# Side-chain changes in a minibinder against an HSP90-like ATPase domain

Target sequence: MRQELELVRAYLELMHMRMPDRLQFDLQADEAALALRCPPMTLLSLVENAVRHGIDPSEEGGRIDVHVRVQDGRCRAEVSDTGVGLQRAGDGPGTGLATLRERLQLVFGGDAKLNLAVLVPHGVRAELDFPAQASPA

Starting binder sequence: PPRFKSKEEQDRYFEKLIDLLKAGKAGSPEFEEVLDILPRKGSPEYRRTSRRIKAFVKKLKAQQ

The target is a histidine kinase/HSP90-like ATPase domain-containing protein from Pseudomonadota, possibly a single domain of it. Its mostly helical site combines nonpolar and aromatic residues (L7, A10, Y11, L14, M15, M17) with polar and charged ones (Q3, E6, R9, E13, R18, E48). The 64-residue binder meets it mainly through helices 1 and 3.

Every structure and every effect on binding described here comes from computation, with nothing measured experimentally. Each variant is made from, and compared with, the best design so far, called the parent sequence.

## 1. F14V+F56Y

Problem. How does the binder fare with F14V+F56Y, in helices 1 and 3?

Solution. It is predicted to bind much worse. In the parent sequence, F14 lies against target M17 and R18, and F56 against target R9 and E13; the variant cannot be placed reliably. Valine removes a ring and tyrosine adds a hydroxyl, but this pair cannot separate their effects.

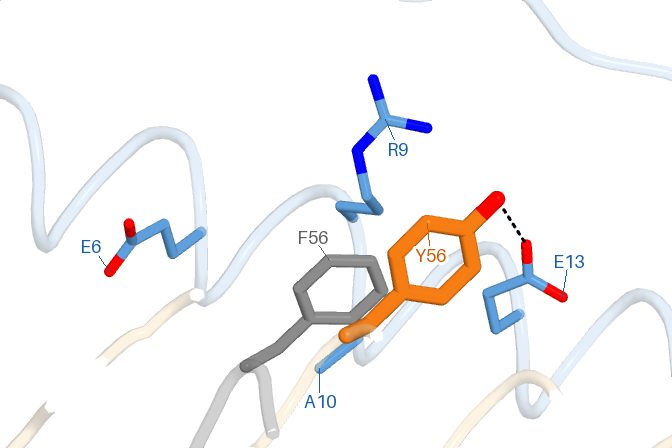
F56Y beside target E6, R9, A10 and E13, with the old side chain gray, the new one orange and target residues blue. Dashes in these pictures mark polar contacts in a single prediction; the discussion ignores those that don't recur across predictions.

## 2. I18T+L21S

Problem. What follows from I18T+L21S, both in helix 1?

Solution. The modelled interaction gets far weaker. Binder I18 originally covers target Y11 and M15, while L21 meets target L7, A10, Y11 and L14. No convincing complex remains, probably because small polar side chains cover this greasy surface poorly.

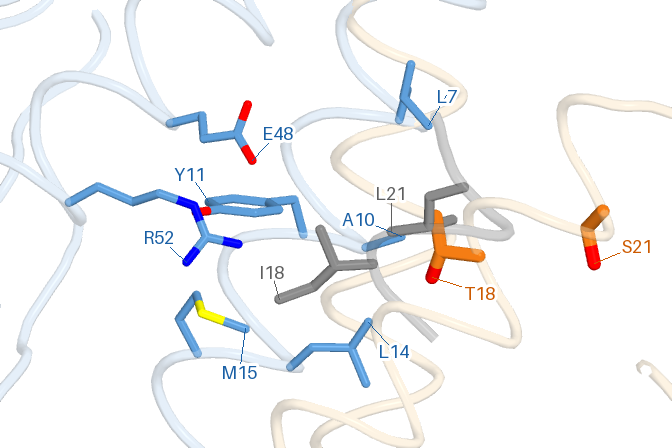
I18T+L21S overlaid on the parent pose, with target L7, A10, Y11, L14 and M15.

## 3. L21E+I53T

Problem. What is the effect of L21E+I53T?

Solution. The pair is predicted to be severely damaging, and the binder's position becomes uncertain. In the parent sequence, I53 in helix 3 touches target E13 and joins binder L21 around target L14. A charge and a hydroxyl are plausibly costly to bury there.

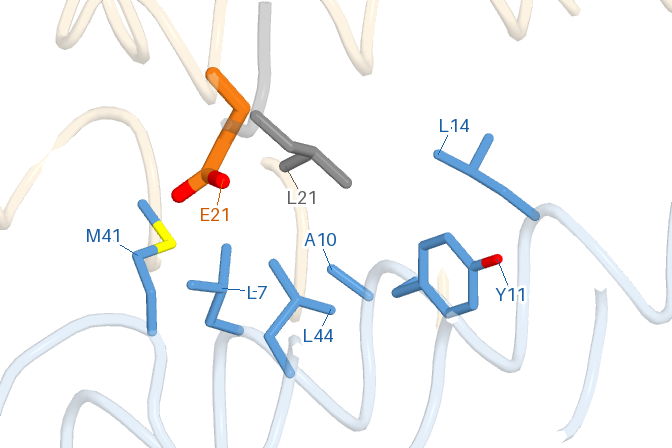
L21E overlaid on the parent pose, with target L7, A10, Y11, L14, M41 and L44.

## 4. I53W+L60F

Problem. How does helix 3 respond to the aromatic pair I53W+L60F?

Solution. The variant is predicted to bind far worse. Binder I53 rests on target E13 and L14, and L60 on target Q3, E6 and L7, but their replacements have no dependable placement. Crowding by one or both rings is a possible cause.

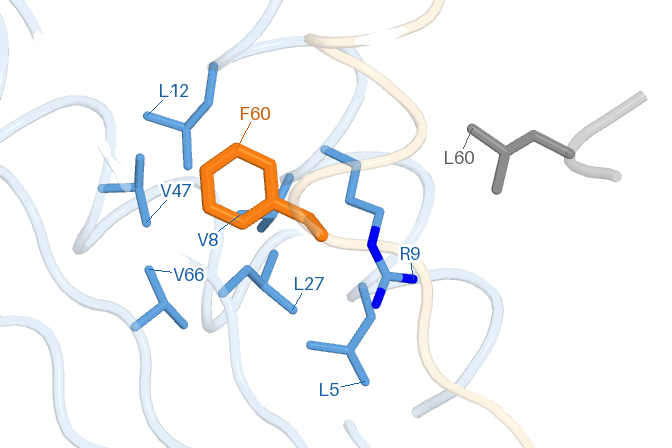
L60F overlaid on the parent pose, with target residues including L5, V8, R9 and L12.

## 5. F14Y

Problem. F14Y adds a hydroxyl to the binder's ring. What happens?

Solution. The modelled interaction gets much weaker. The packing against target M17 and R18 gives way to an uncertain arrangement. Because the change stands alone, it suggests that this spot poorly accommodates a polar group at the ring's tip.

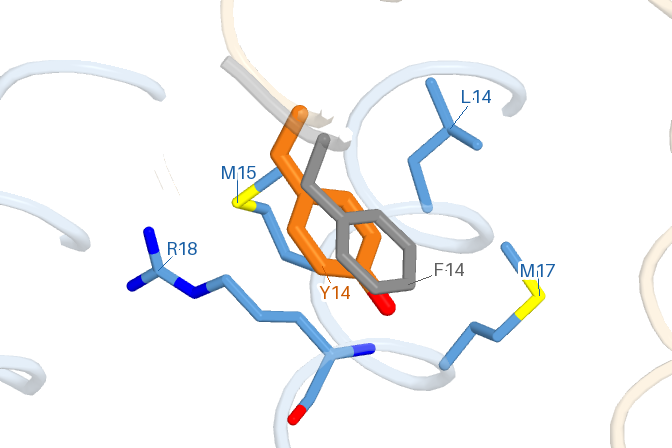
F14Y with target L14, M15, M17 and R18.

## 6. Y46Q+F56Y

Problem. What does Y46Q+F56Y do in helix 3?

Solution. It is predicted to be damaging. Binder Q46 keeps the contact with target M17 and adds a hydrogen bond to its backbone, while Y56 still meets target R9 and E13. These contacts do not explain the decline. They do show that F56Y is compatible with a defined complex, which casts suspicion on F14V in variant 1.

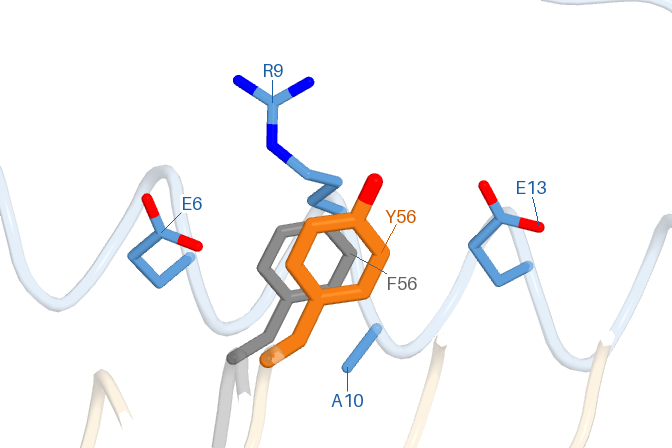
F56Y with target E6, R9, A10 and E13.

## 7. R52N

Problem. How does R52N, in the binder's helix 3, compare with the parent sequence?

Solution. It is predicted to bind worse. Arginine forms a salt bridge with target E13, which the short, neutral asparagine hardly reaches. Losing that charge pair is the likely cost.

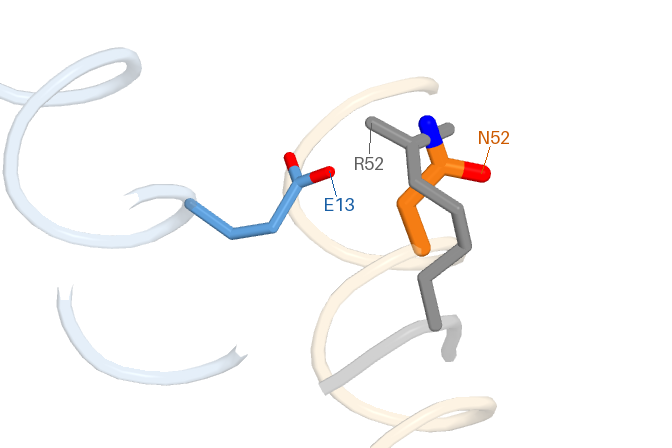
R52N with target E13.

## 8. L21W+Y46A

Problem. What results from L21W+Y46A?

Solution. The pair is predicted to be highly damaging, leaving no well-defined complex. Tryptophan may be too large for leucine's place among target L7, A10, Y11 and L14, and alanine removes the ring that lies on target M17. Either change could be responsible.

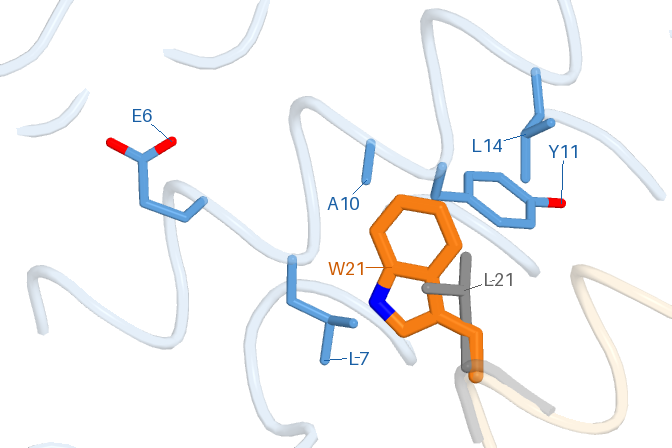
L21W overlaid on the parent pose, with target E6, L7, A10, Y11 and L14.

## 9. L21F+Y46F

Problem. L21F+Y46F puts phenylalanine at both positions. How does it fare?

Solution. The modelled interaction gets far weaker, and neither ring can be located with confidence. Binder position 21 gains bulk where leucine meets the patch around target Y11, while position 46, by target M17, loses only a hydroxyl. Together with variant 8, this hints that position 21 has little room for a ring, though neither variant isolates it.

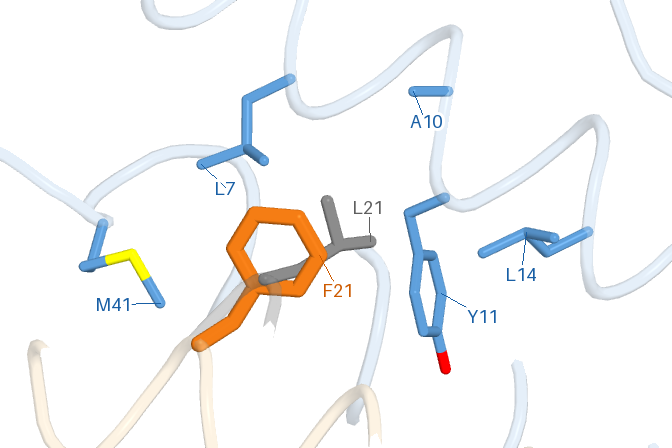
L21F with target L7, A10, Y11, L14 and M41.

## 10. F14W

Problem. What does the binder's F14W change do?

Solution. It is predicted to be damaging. Tryptophan keeps target M17 and R18 and also reaches target L14. Elsewhere, binder D11 gains a salt bridge to target R18 and I53 gains target M17, but binder L38 loses target M17 and L60 loses target Q3. The larger ring seems to shift the fit at a net cost.

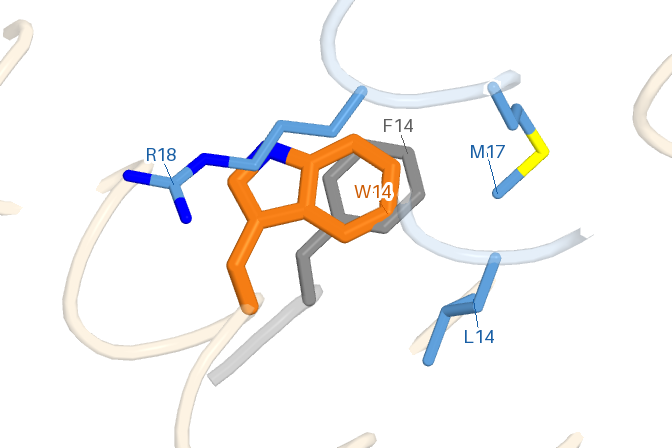
F14W with target L14, M17 and R18.

## 11. S50G+R52Q

Problem. What is expected of S50G+R52Q in the binder's helix 3?

Solution. The variant is predicted to bind worse. Position 50 only grazes target M17, before and after. Q52 gives up the salt bridge to target E13, and binder L21 loses contact with target L14. The missing charge echoes variant 7, although glycine may also loosen the helix.

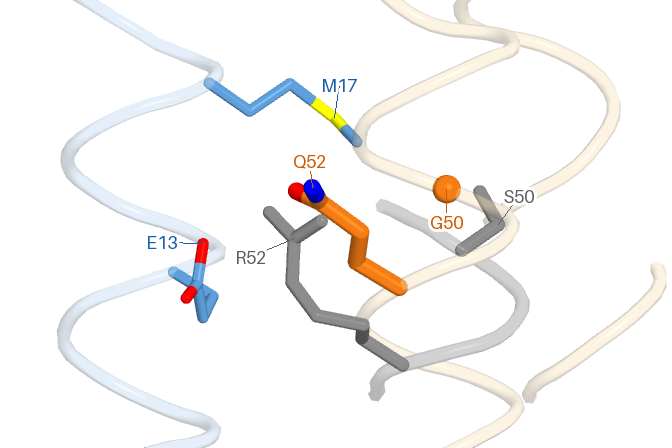
S50G+R52Q with target E13 and M17.

## 12. L21I+R52K

Problem. How does the binder fare with L21I+R52K?

Solution. It is predicted to bind better, and this variant becomes the parent sequence. K52 preserves the salt bridge to target E13, and binder D11 gains one to target R18. I21 sits more loosely than leucine, just brushing target L7, Y11, L14 and L44, so local packing does not explain the gain. A small repositioning may help, but neither change can be credited alone.

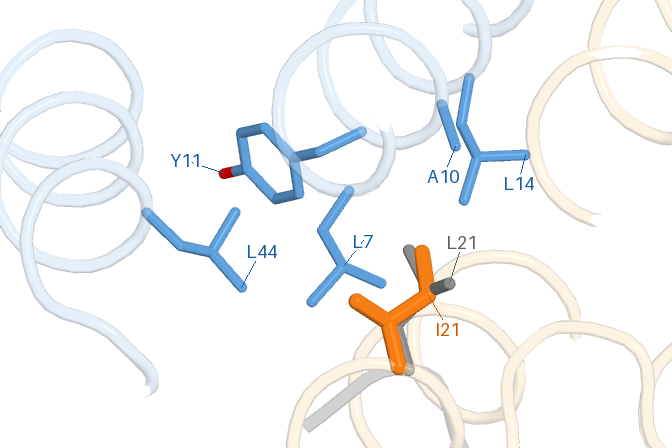
L21I with target L7, A10, Y11, L14 and L44.

## 13. D11W+I21E

Problem. What follows from D11W+I21E in helix 1?

Solution. The modelled interaction gets much weaker, with no trustworthy placement of the binder. Tryptophan cannot replace aspartate's salt bridge to target R18, and glutamate brings charge to a position facing target L7, Y11, L14 and L44. Both may contribute.

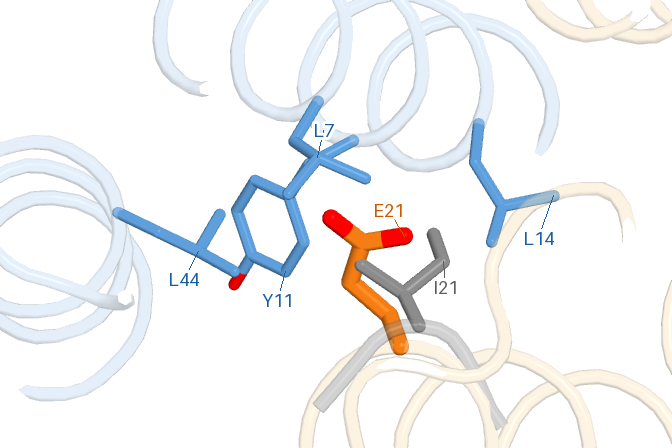
I21E overlaid on the parent pose, with target L7, Y11, L14 and L44.

## 14. L17I+Y46M

Problem. What is the effect of L17I+Y46M, in helices 1 and 3?

Solution. The pair is predicted to be severely damaging. In the parent sequence, L17 leans on target L14 and Y46 on target M17; the variant's arrangement is unresolved. Both replacements are hydrophobic, which suggests that shape also matters at one or both positions.

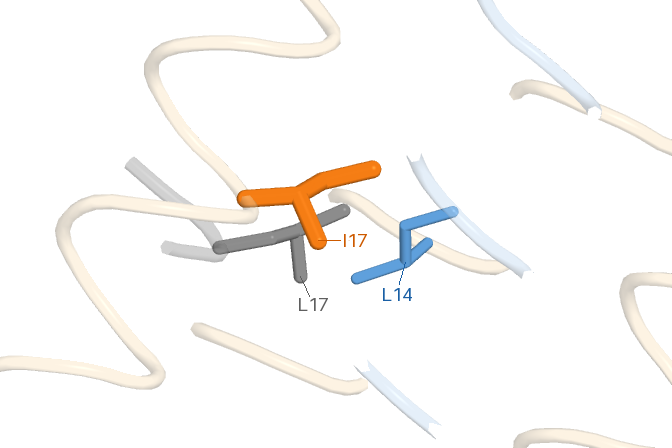
L17I with target L14.

## 15. L60W

Problem. What does L60W do near the end of helix 3?

Solution. It is predicted to be advantageous and joins the parent sequence. Like leucine, tryptophan lies against target Q3 and L7. Binder I21 now settles onto target L7, and binder Q63 gains hydrogen bonding with target Q3 that involves backbone atoms. The broad ring may seat this end of the binder more snugly.

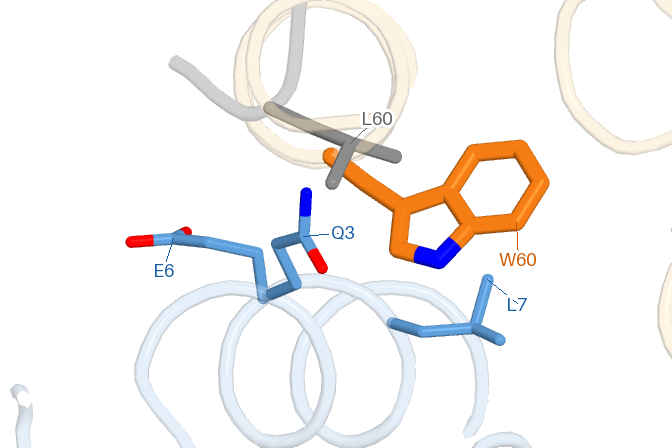
L60W with target Q3, E6 and L7.

## 16. F14D

Problem. F14D places an acid near target R18. What happens?

Solution. The variant is predicted to bind far worse. In the current parent sequence, F14 covers target L14, M17 and R18, whereas aspartate yields no credible complex. Any attraction to the arginine apparently cannot repay the lost nonpolar packing.

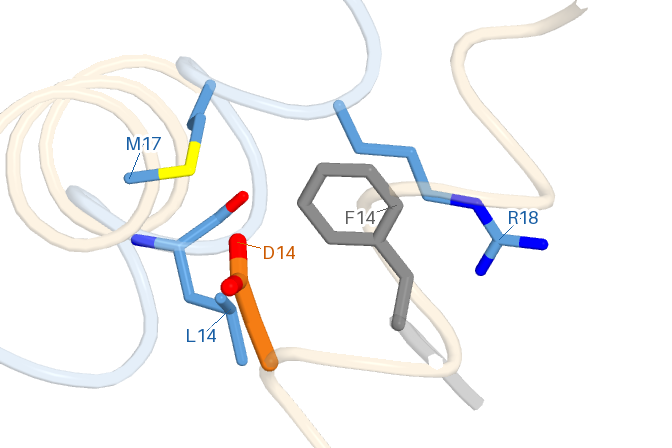
F14D overlaid on the parent pose, with target L14, M17 and R18.

## 17. F14Y

Problem. How does F14Y fare in the current parent sequence?

Solution. The modelled interaction again gets much weaker. This time tyrosine retains the contacts with target L14, M17 and R18. However, binder E15 loses its salt bridge to target R18, K22 its packing on target E48, and F56 its packing on target E13. Accommodating the hydroxyl seems to disturb the wider interface.

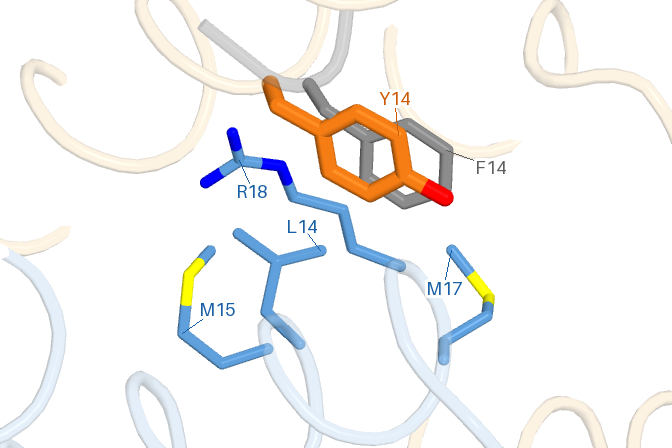
F14Y with target L14, M15, M17 and R18.

## 18. F56Y+W60Y

Problem. What results from F56Y+W60Y in helix 3?

Solution. The modelled interaction gets stronger, and both changes enter the parent sequence. Y56 keeps phenylalanine's contacts with target E6, R9, A10 and E13. Y60 stays against target Q3 and L7 and adds a backbone hydrogen bond to that glutamine. Tyrosines may suit this partly polar surface, but their contributions are not separated, and F56Y also appears in the unfavorable variants 1 and 6.

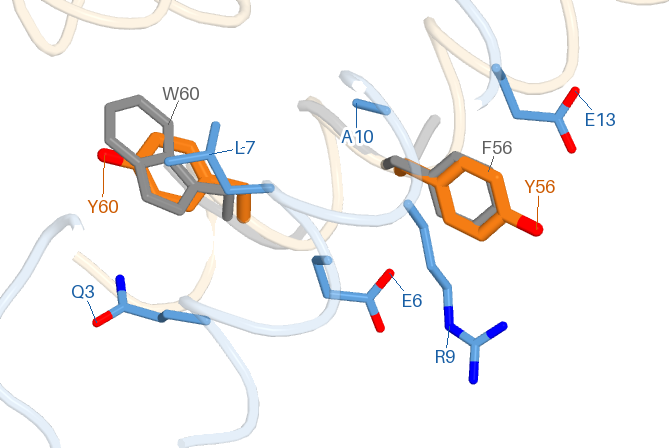
F56Y+W60Y with target Q3, E6, L7, R9, A10 and E13.

## 19. K59R

Problem. What does K59R do in helix 3?

Solution. It is predicted to be tolerated, with essentially no difference, so the parent sequence keeps K59. Arginine retains lysine's packing against target E6 and adds a salt bridge to it. That bridge brings no evident benefit, perhaps because water competes for both charges.

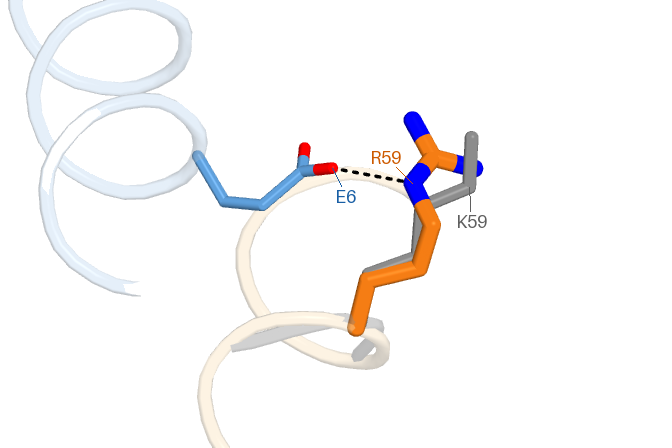
K59R with target E6.

## The resulting design

The best design is variant 18, with this sequence: PPRFKSKEEQDRYFEKLIDLIKAGKAGSPEFEEVLDILPRKGSPEYRRTSRKIKAYVKKYKAQQ

It carries L21I+R52K+F56Y+L60Y relative to the start and is predicted to bind far better, with a confidently modelled interface.

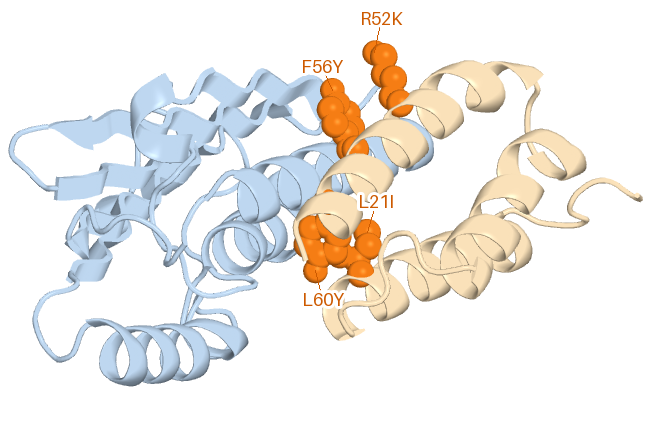
The final complex, with the target pale blue, the binder pale orange and side chains that differ from the start as orange spheres.

## What this target wants from a binder

The predictions favor a closely fitted hydrophobic center. Binder F14, L17, I18 and I21 cover target L7, Y11, L14, M15 and M17, supported by binder L38, Y46, T49 and I53. The clearest preference is phenylalanine at binder position 14, where tyrosine, tryptophan and aspartate are each predicted to be damaging alone. Position 21 appears to suit leucine or isoleucine, though all the evidence comes from paired changes.

Around that center, the models favor complementary charges: a long, positive side chain at binder position 52 for target E13, with binder D11 and E15 pairing with target R18, and K22 with target E48. Toward the end of helix 3 they favor aromatic rings, with tryptophan at position 60 ahead of leucine, and tyrosines at both 56 and 60 better still.

The predictions argue against polar groups in the hydrophobic center, rings at binder position 21 and neutral amides at position 52. Replacing binder Y46 also warrants caution, since every pair that does so is predicted to bind worse. An added hydrogen bond or salt bridge is no guarantee of a predicted gain, so each is best judged alongside the fit of the whole interface.